What shapes an antibody's predicted binding to a microsporidian elongation factor

The starting design is an antibody Fv that lies along the beta strands of its target, transcription elongation factor 1 homolog from Microsporidia.

Target: MGRKKTLRSKMKRKSAKSGLESRFNCPECSNENVVQCKVDKKINRGTAYCTVCNASFTCKINNLSQPIDVYSNWIDNLNENN

Starting design: VH: QVQLVQSGAEVKKPGSSVKVSCKASGGSLSSSAVSWVRQAPGQGLEWMGWILRIFGVPNYAQKFQGRVIITADESSNTAYMELNSLKSEDTAVYYCAKRPDLDGEYYSSFDLFLLGIWGQGTMVTVSS VL: DIVLTQTPLSLPVSLGDQASISCRSSQSLLYSNGETYLHWYLQKPGQSPKLLIYKASNRESGVPDRFSGSGSGTDFTLKISRVEAEDLGVYFCSQALERTPLTFGAGTKLELK

Predicted structure:
Amino acid sequence: MGRKKTLRSKMKRKSAKSGLESRFNCPECSNENVVQCKVDKKINRGTAYCTVCNASFTCKINNLSQPIDVYSNWIDNLNENN
Amino acid sequence: QVQLVQSGAEVKKPGSSVKVSCKASGGSLSSSAVSWVRQAPGQGLEWMGWILRIFGVPNYAQKFQGRVIITADESSNTAYMELNSLKSEDTAVYYCAKRPDLDGEYYSSFDLFLLGIWGQGTMVTVSS
Amino acid sequence: DIVLTQTPLSLPVSLGDQASISCRSSQSLLYSNGETYLHWYLQKPGQSPKLLIYKASNRESGVPDRFSGSGSGTDFTLKISRVEAEDLGVYFCSQALERTPLTFGAGTKLELK
């Protein structure tokens, strides 16, 4: 069974891979793995930020929102404006 | 709603450093960038850099790279700008600024850098 | 860097005059989302700048309707239909399309003749 590997992979991904959040490709400059996302549940806002070109996106969130949801909202917003 | 209150005026000698504080009152420093802008006497406005508080990540104008340090402290709701190796041409009023809190569903980075709320300014005089 | 050129640098007026201030950008400030990232600020003597017009033509809350912004692409105008004493000061245009650096025009001083 893969239970020990699954638990180890979960812990490794959370602590080792990105330091804070999973990284994503920037939709503005197209650089890979340069977008960080965070949520701030105190003000119900999430922010995505590109460490290369400084593009960013902030949106409303709810208590169930995760950092990837912020990134998905950014991508959806760009598609709606094309 | 949010007000930005800056530290008091300073007189400095060439070669020294200054650290200006910018405390938010009446609300939080939101997930918007906090920008620092200066104005030499009788001159225009010059952007120095910004910090995106939620990430703690500063960005500096090339002119100030290596001399400016912009930070933010979440626990005290305060942003800071430190300028090192001061010269007489650094004599200016230093402002912090941020976007107003908007009730929009989405904000791009372009909306995040709208400077709707300004601190009162901090005069820094650099003279022998 | 995006350069903003304001004209005139000094605009002497009488109270009640119409005033017009120009800002020209070295690059288009229209973004693909249909928005134009040109803003106007007024700085009265001894005060911080105050946001006046955002995204070329939108008045900030509390700004009187005698102020209007217009223009697109690279050429922008701020108009005051009847200048009042509280309108005197220095007007700056600013662009926020290029975020590092944000840039400002040199300013236009609106002053009494």

Numbering runs sequentially along each chain, without an antibody numbering scheme. Heavy CDR-H3 makes backbone hydrogen bonds to target Ser56, Thr58 and Lys60, while heavy CDR-H2 covers target Lys38 and Tyr49. The light chain reaches target Glu28 and Asn54. Every structure and binding outcome here comes from computation, not experiment.

1. The first mutant combines heavy p.Ser31Phe and p.Tyr106Leu. Heavy Ser31, in CDR-H1, grazes target Ile43, Arg45, Thr47 and Thr58, and heavy Tyr106, in CDR-H3, rests against target Phe57, Cys59 and Asn73. Predicted affinity is lower. The mutant cannot be placed reliably, so its contacts are unknown. Added bulk at the first site or a lost ring at the second could be responsible.

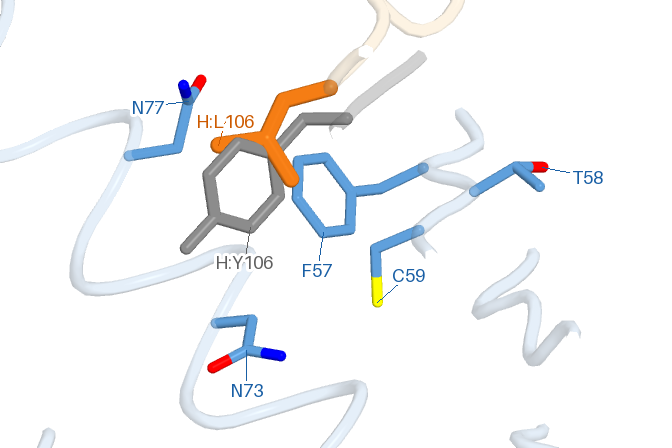
Heavy p.Tyr106Leu near target Phe57, Cys59 and Asn73, with the old side chain gray, the new one orange and target residues blue. Here and below, any dashes link polar atoms that lie close in one sampled model; the discussion ignores those that don't recur across predictions.

2. Heavy p.Tyr106Pro comes with heavy p.Tyr107Phe. Heavy Tyr106 lies on the target's Phe57 patch, while heavy Tyr107 hydrogen-bonds to target Arg45, leans on it and on target Thr58, and pairs with the latter's backbone. Predicted binding is reduced, and the pose is again uncertain. Proline restricts the backbone and phenylalanine lacks the hydroxyl, so either might disturb this stretch.

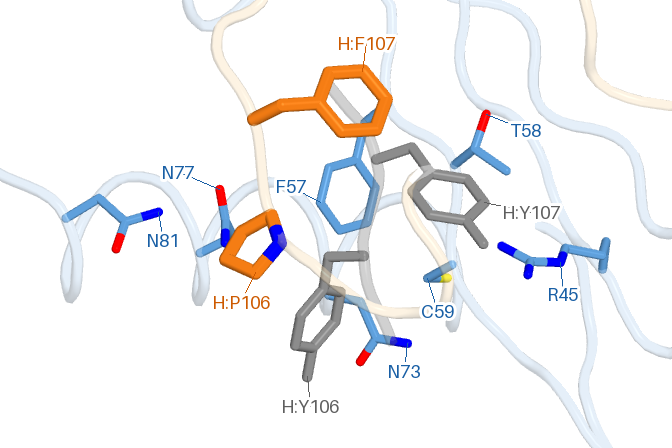
Heavy p.Tyr106Pro and p.Tyr107Phe with target Arg45, Phe57, Thr58 and Cys59.

3. Next are heavy p.Gly104Asp and p.Tyr106Trp. Heavy Gly104 offers a backbone hydrogen bond to target Arg45, and heavy Tyr106 covers target Phe57, Cys59 and Asn73. Predicted affinity rises, and this becomes the working design. The aspartate keeps the backbone bond and adds a salt bridge to target Arg45, while the tryptophan contacts target Phe57, Cys59 and Asn77. Charge pairing and a broader ring may both help, despite light Tyr31 losing its bond to target Glu28.

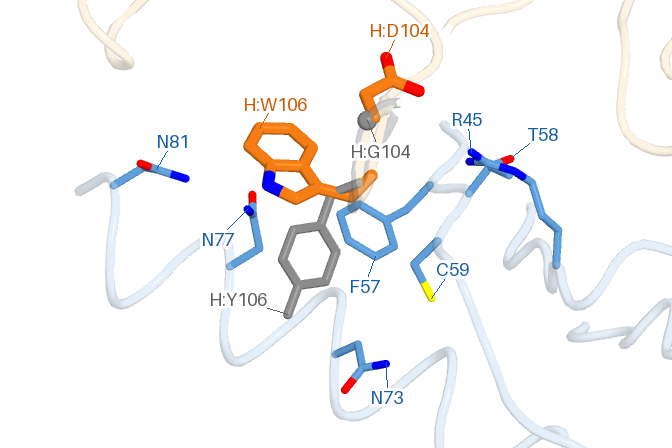
Heavy p.Gly104Asp and p.Tyr106Trp with target Arg45, Phe57, Cys59 and Asn77.

4. This mutant carries heavy p.Asn59Glu and p.Tyr107Leu. Heavy Asn59, in CDR-H2, hydrogen-bonds to target Asn54, and heavy Tyr107 meets target Thr58 through packing and backbone pairing. The modelled interaction gets much weaker. With no trustworthy pose, the cause stays open: the new negative charge may fit poorly, or leucine may not replace the flat ring.

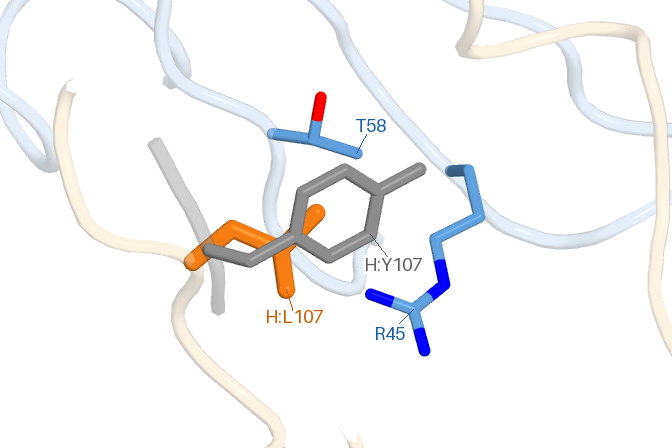
Heavy p.Tyr107Leu beside target Arg45 and Thr58.

5. Heavy p.Ile54Phe changes a CDR-H2 residue that touches target Lys38 and Thr47 and bonds to that lysine through its backbone. Predicted binding is essentially unchanged, so the isoleucine stays. The ring keeps those contacts and also reaches target Val39 and Asp40, but light Arg99 loses its salt bridge to target Glu28. There seems to be room for a larger hydrophobe, without a net reward.

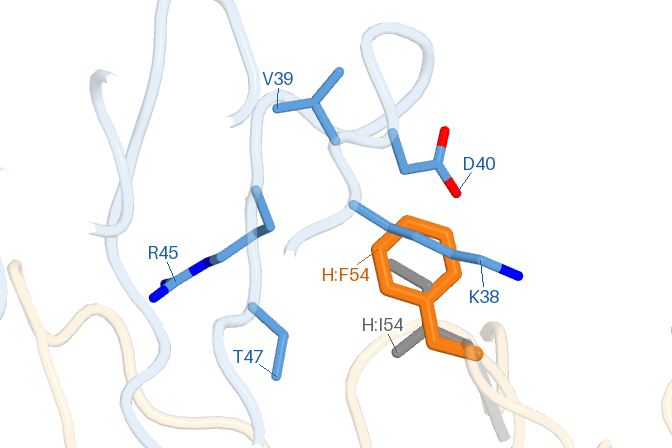
Heavy p.Ile54Phe with target Lys38, Val39, Asp40 and Thr47.

6. Heavy p.Asp104Trp is paired with light p.Arg99Ser. Heavy Asp104 holds target Arg45 by a salt bridge and a backbone bond. Light Arg99, in CDR-L3, pairs with target Glu28, bonds to the backbone of target Cys53 and touches target Ala55. Predicted affinity falls. The tryptophan retains only the backbone bond, and the serine makes no lasting contact. Losing both charge pairs is a plausible cause, though their shares cannot be separated.

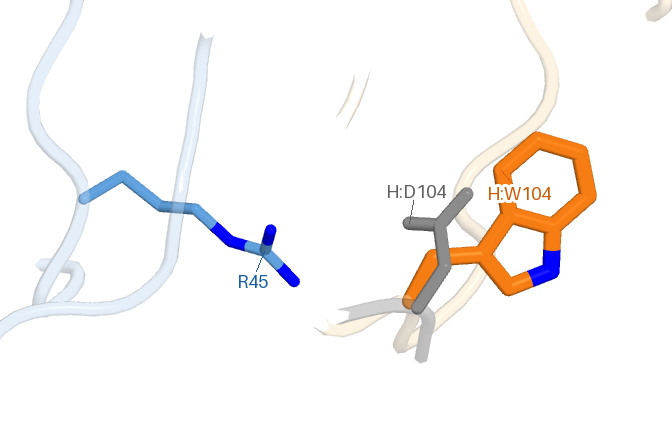
Heavy p.Asp104Trp next to target Arg45.

7. Heavy p.Leu102Lys and p.Leu114Ile both fall in CDR-H3. Heavy Leu102 only brushes target Arg45, and heavy Leu114 has no consistent contact. Predicted affinity is higher, and both mutations join the working design. Neither new residue engages the target any more than before, although light Tyr31 regains its bond to target Glu28. The local contacts do not explain the gain, which might reflect loop shape.

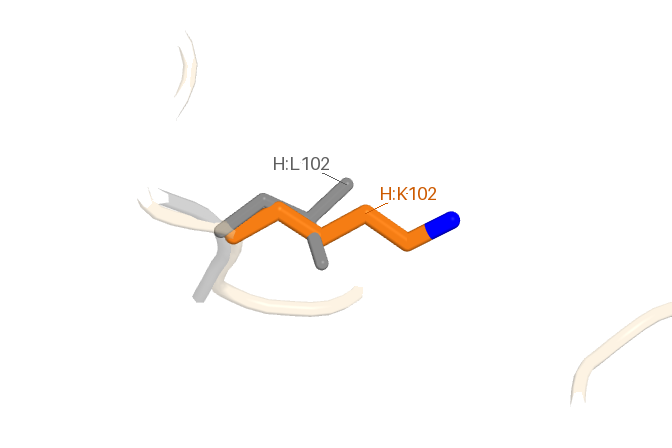
Heavy p.Leu102Lys, with no target residue near enough to draw.

8. Heavy p.Ser108Thr adds a methyl group to a CDR-H3 residue lightly touching target Ser56 and Phe57. Predicted binding is improved, and the threonine is carried forward. Its own contacts remain faint, but heavy Asp103 gains a salt bridge to target Arg45. Beta-branched residues favor extended backbones, so threonine may steady the loop along the target strand.

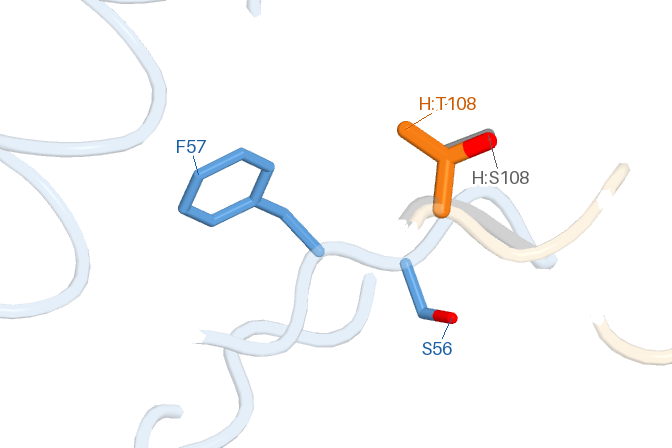
Heavy p.Ser108Thr beside target Ser56 and Phe57.

9. Heavy p.Glu105Asp shortens a CDR-H3 residue that meets target Lys60 through backbone pairing, packing and a salt bridge. Predicted affinity holds about level, and the glutamate remains. Aspartate preserves the backbone bond and salt bridge but gives up the packing, and heavy Asp103 lets go of target Arg45. Either acid apparently serves here.

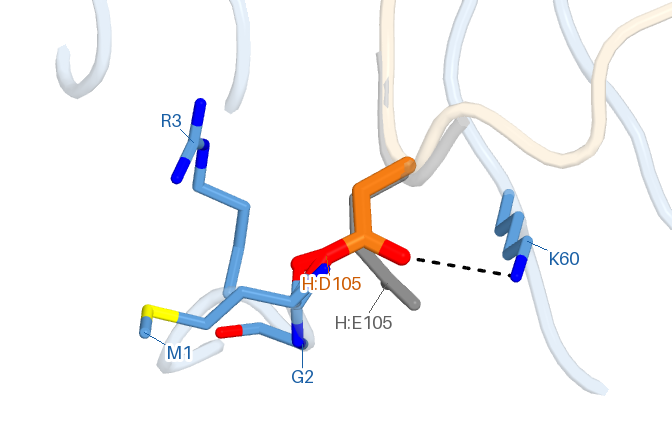
Heavy p.Glu105Asp with target Lys60 and the target's N-terminal Met1, Gly2 and Arg3.

10. Heavy p.Trp106Asn replaces the ring lying over target Phe57, Cys59 and Asn77. Predicted affinity falls sharply. Asparagine still touches the first two but misses target Asn77. Heavy Asp103 loses its salt bridges to target Arg45 and Lys60, and the backbone bond to target Arg45 passes from heavy Asp104 to heavy Lys102 and Glu105. The large ring probably both covers the patch and positions the surrounding loop.

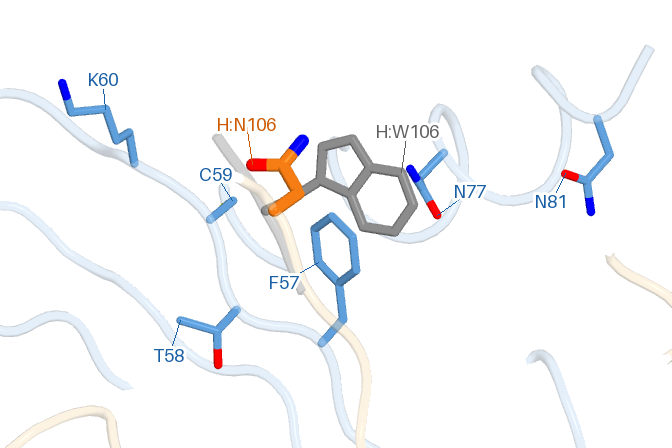
Heavy p.Trp106Asn with target Phe57, Cys59, Lys60 and Asn77.

11. Heavy p.Ser28Gly accompanies heavy p.Val57Ile. Heavy Ser28, in CDR-H1, makes no regular contact, while heavy Val57, in CDR-H2, sits against target Tyr49. The modelled interaction is about as strong as before, and neither mutation is kept. Glycine stays clear of the target, isoleucine meets the same tyrosine, and heavy Asn59 gains a hydrogen bond to it. Valine seems to supply enough hydrophobic surface already.

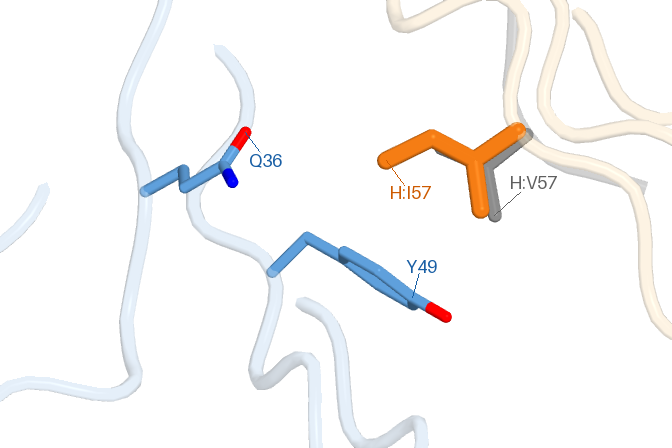
Heavy p.Val57Ile near target Gln36 and Tyr49.

12. Here heavy p.Asn59Arg joins light p.Arg99Tyr. Heavy Asn59 bonds to target Asn54, and light Arg99 now just rests on target Ala55. Predicted binding is effectively unchanged, so the working design stands. The new arginine bonds to target Tyr49, Asn54 and the backbone of Thr51, and the tyrosine to the backbone of target Asn54. Meanwhile heavy Asp103 loses target Arg45. The extra hydrogen bonds may merely offset that loss and the cost of displacing water.

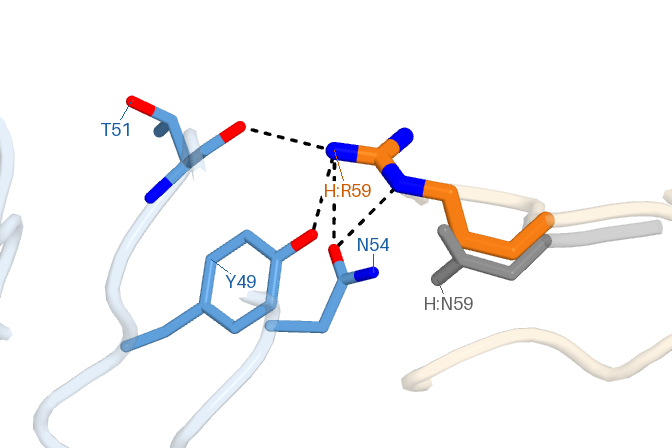
Heavy p.Asn59Arg with target Tyr49, Thr51 and Asn54.

13. Heavy p.Ile54Lys and p.Phe55Gln alter the tip of CDR-H2. Heavy Ile54 contacts target Lys38 and Thr47, and heavy Phe55 spreads across target Gln36, Cys37, Lys38, Thr47 and Tyr49. Predicted affinity is far lower. The antibody shifts, neither new residue holds the target, and heavy Leu52, Val57 and Asn59 lose their contacts too. This face likely needs hydrophobic cover, and a lysine may also be repelled by target Lys38.

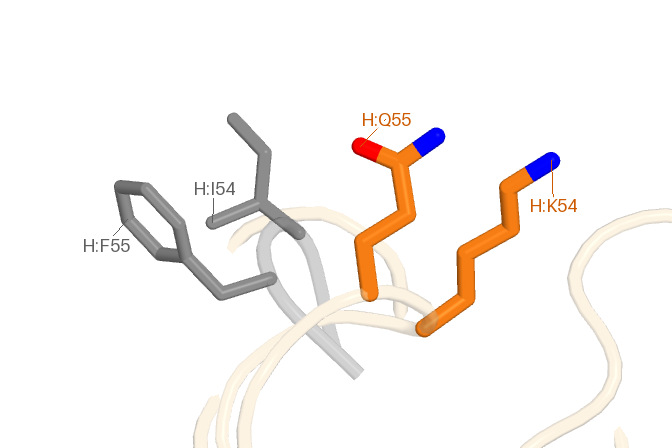
Heavy p.Ile54Lys and p.Phe55Gln, with the previous binder overlaid on the mutant's pose and no target residue near enough to draw.

14. Heavy p.Asp104Gly and p.Thr108Ser restore two starting residues. At this stage heavy Asp104 bonds to target Arg45 through its backbone, and heavy Thr108 skims target Ser56 and Phe57. Predicted binding is greatly reduced. Glycine keeps the backbone bond, serine skims only target Ser56, and heavy Ser109 loses a backbone bond to that residue. Such small contact changes hardly explain the drop, but a floppier, less acidic loop might. Mutant 8 suggests that losing threonine accounts for some of it.

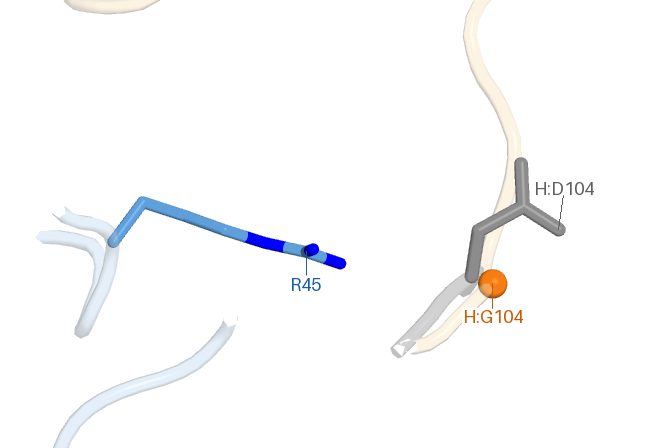
Heavy p.Asp104Gly beside target Arg45.

15. Heavy p.Ser109Gly is combined with light p.Arg99Lys. Heavy Ser109, in CDR-H3, touches target Ala55 and Ser56 and bonds to the latter through both backbone and hydroxyl. Light Arg99 also contacts target Ala55. The modelled interaction gets weaker. Glycine retains only backbone pairing, and lysine just grazes target Val52, Cys53 and Asn54. Heavy CDR-H2 contacts rearrange, with heavy Ile54, Val57 and Asn59 each losing a partner. The missing hydroxyl may matter, but neither mutation is isolated.

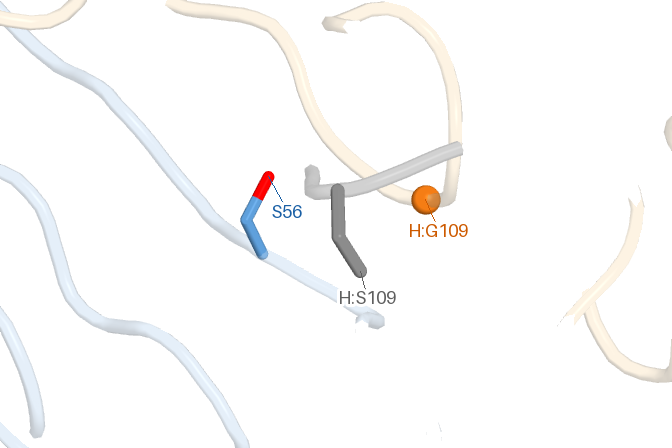
Heavy p.Ser109Gly near target Ser56, with the previous binder overlaid on the mutant's pose.

The best design is mutant 8, carrying heavy p.Leu102Lys, p.Gly104Asp, p.Tyr106Trp, p.Ser108Thr and p.Leu114Ile. Its predicted affinity is far higher than the starting design's, and its interface is modelled with confidence.

Final design: VH: QVQLVQSGAEVKKPGSSVKVSCKASGGSLSSSAVSWVRQAPGQGLEWMGWILRIFGVPNYAQKFQGRVIITADESSNTAYMELNSLKSEDTAVYYCAKRPDKDDEWYTSFDLFILGIWGQGTMVTVSS VL: DIVLTQTPLSLPVSLGDQASISCRSSQSLLYSNGETYLHWYLQKPGQSPKLLIYKASNRESGVPDRFSGSGSGTDFTLKISRVEAEDLGVYFCSQALERTPLTFGAGTKLELK

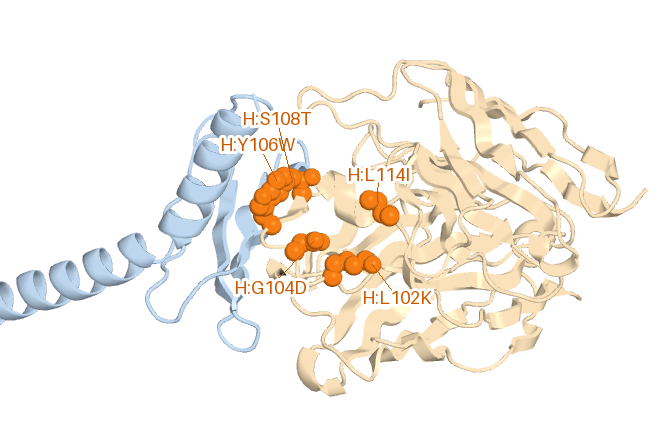
The final complex, with the target pale blue, the binder pale orange and side chains that differ from the start as orange spheres.

For this target, the predictions favor a heavy CDR-H3 that pairs with the backbone of target Ser56, Thr58 and Lys60. They favor tryptophan at heavy 106 over target Phe57, Cys59 and Asn77, threonine at heavy 108, and acids at heavy 103 to 105 facing target Arg45 and Lys60. Heavy Tyr107 and Ser109 look worth keeping, as does the pair of heavy Lys102 and Ile114, though none was tested alone.

The other anchor is hydrophobic heavy CDR-H2, especially Ile54 and Phe55, against target Lys38, Thr47 and Tyr49. Extra bulk at heavy 54 or 57, or extra hydrogen bonds around target Asn54, brings no predicted gain. The predictions argue against a small polar residue at heavy 106, a polar CDR-H2 tip, and glycines in the target-facing stretch of CDR-H3.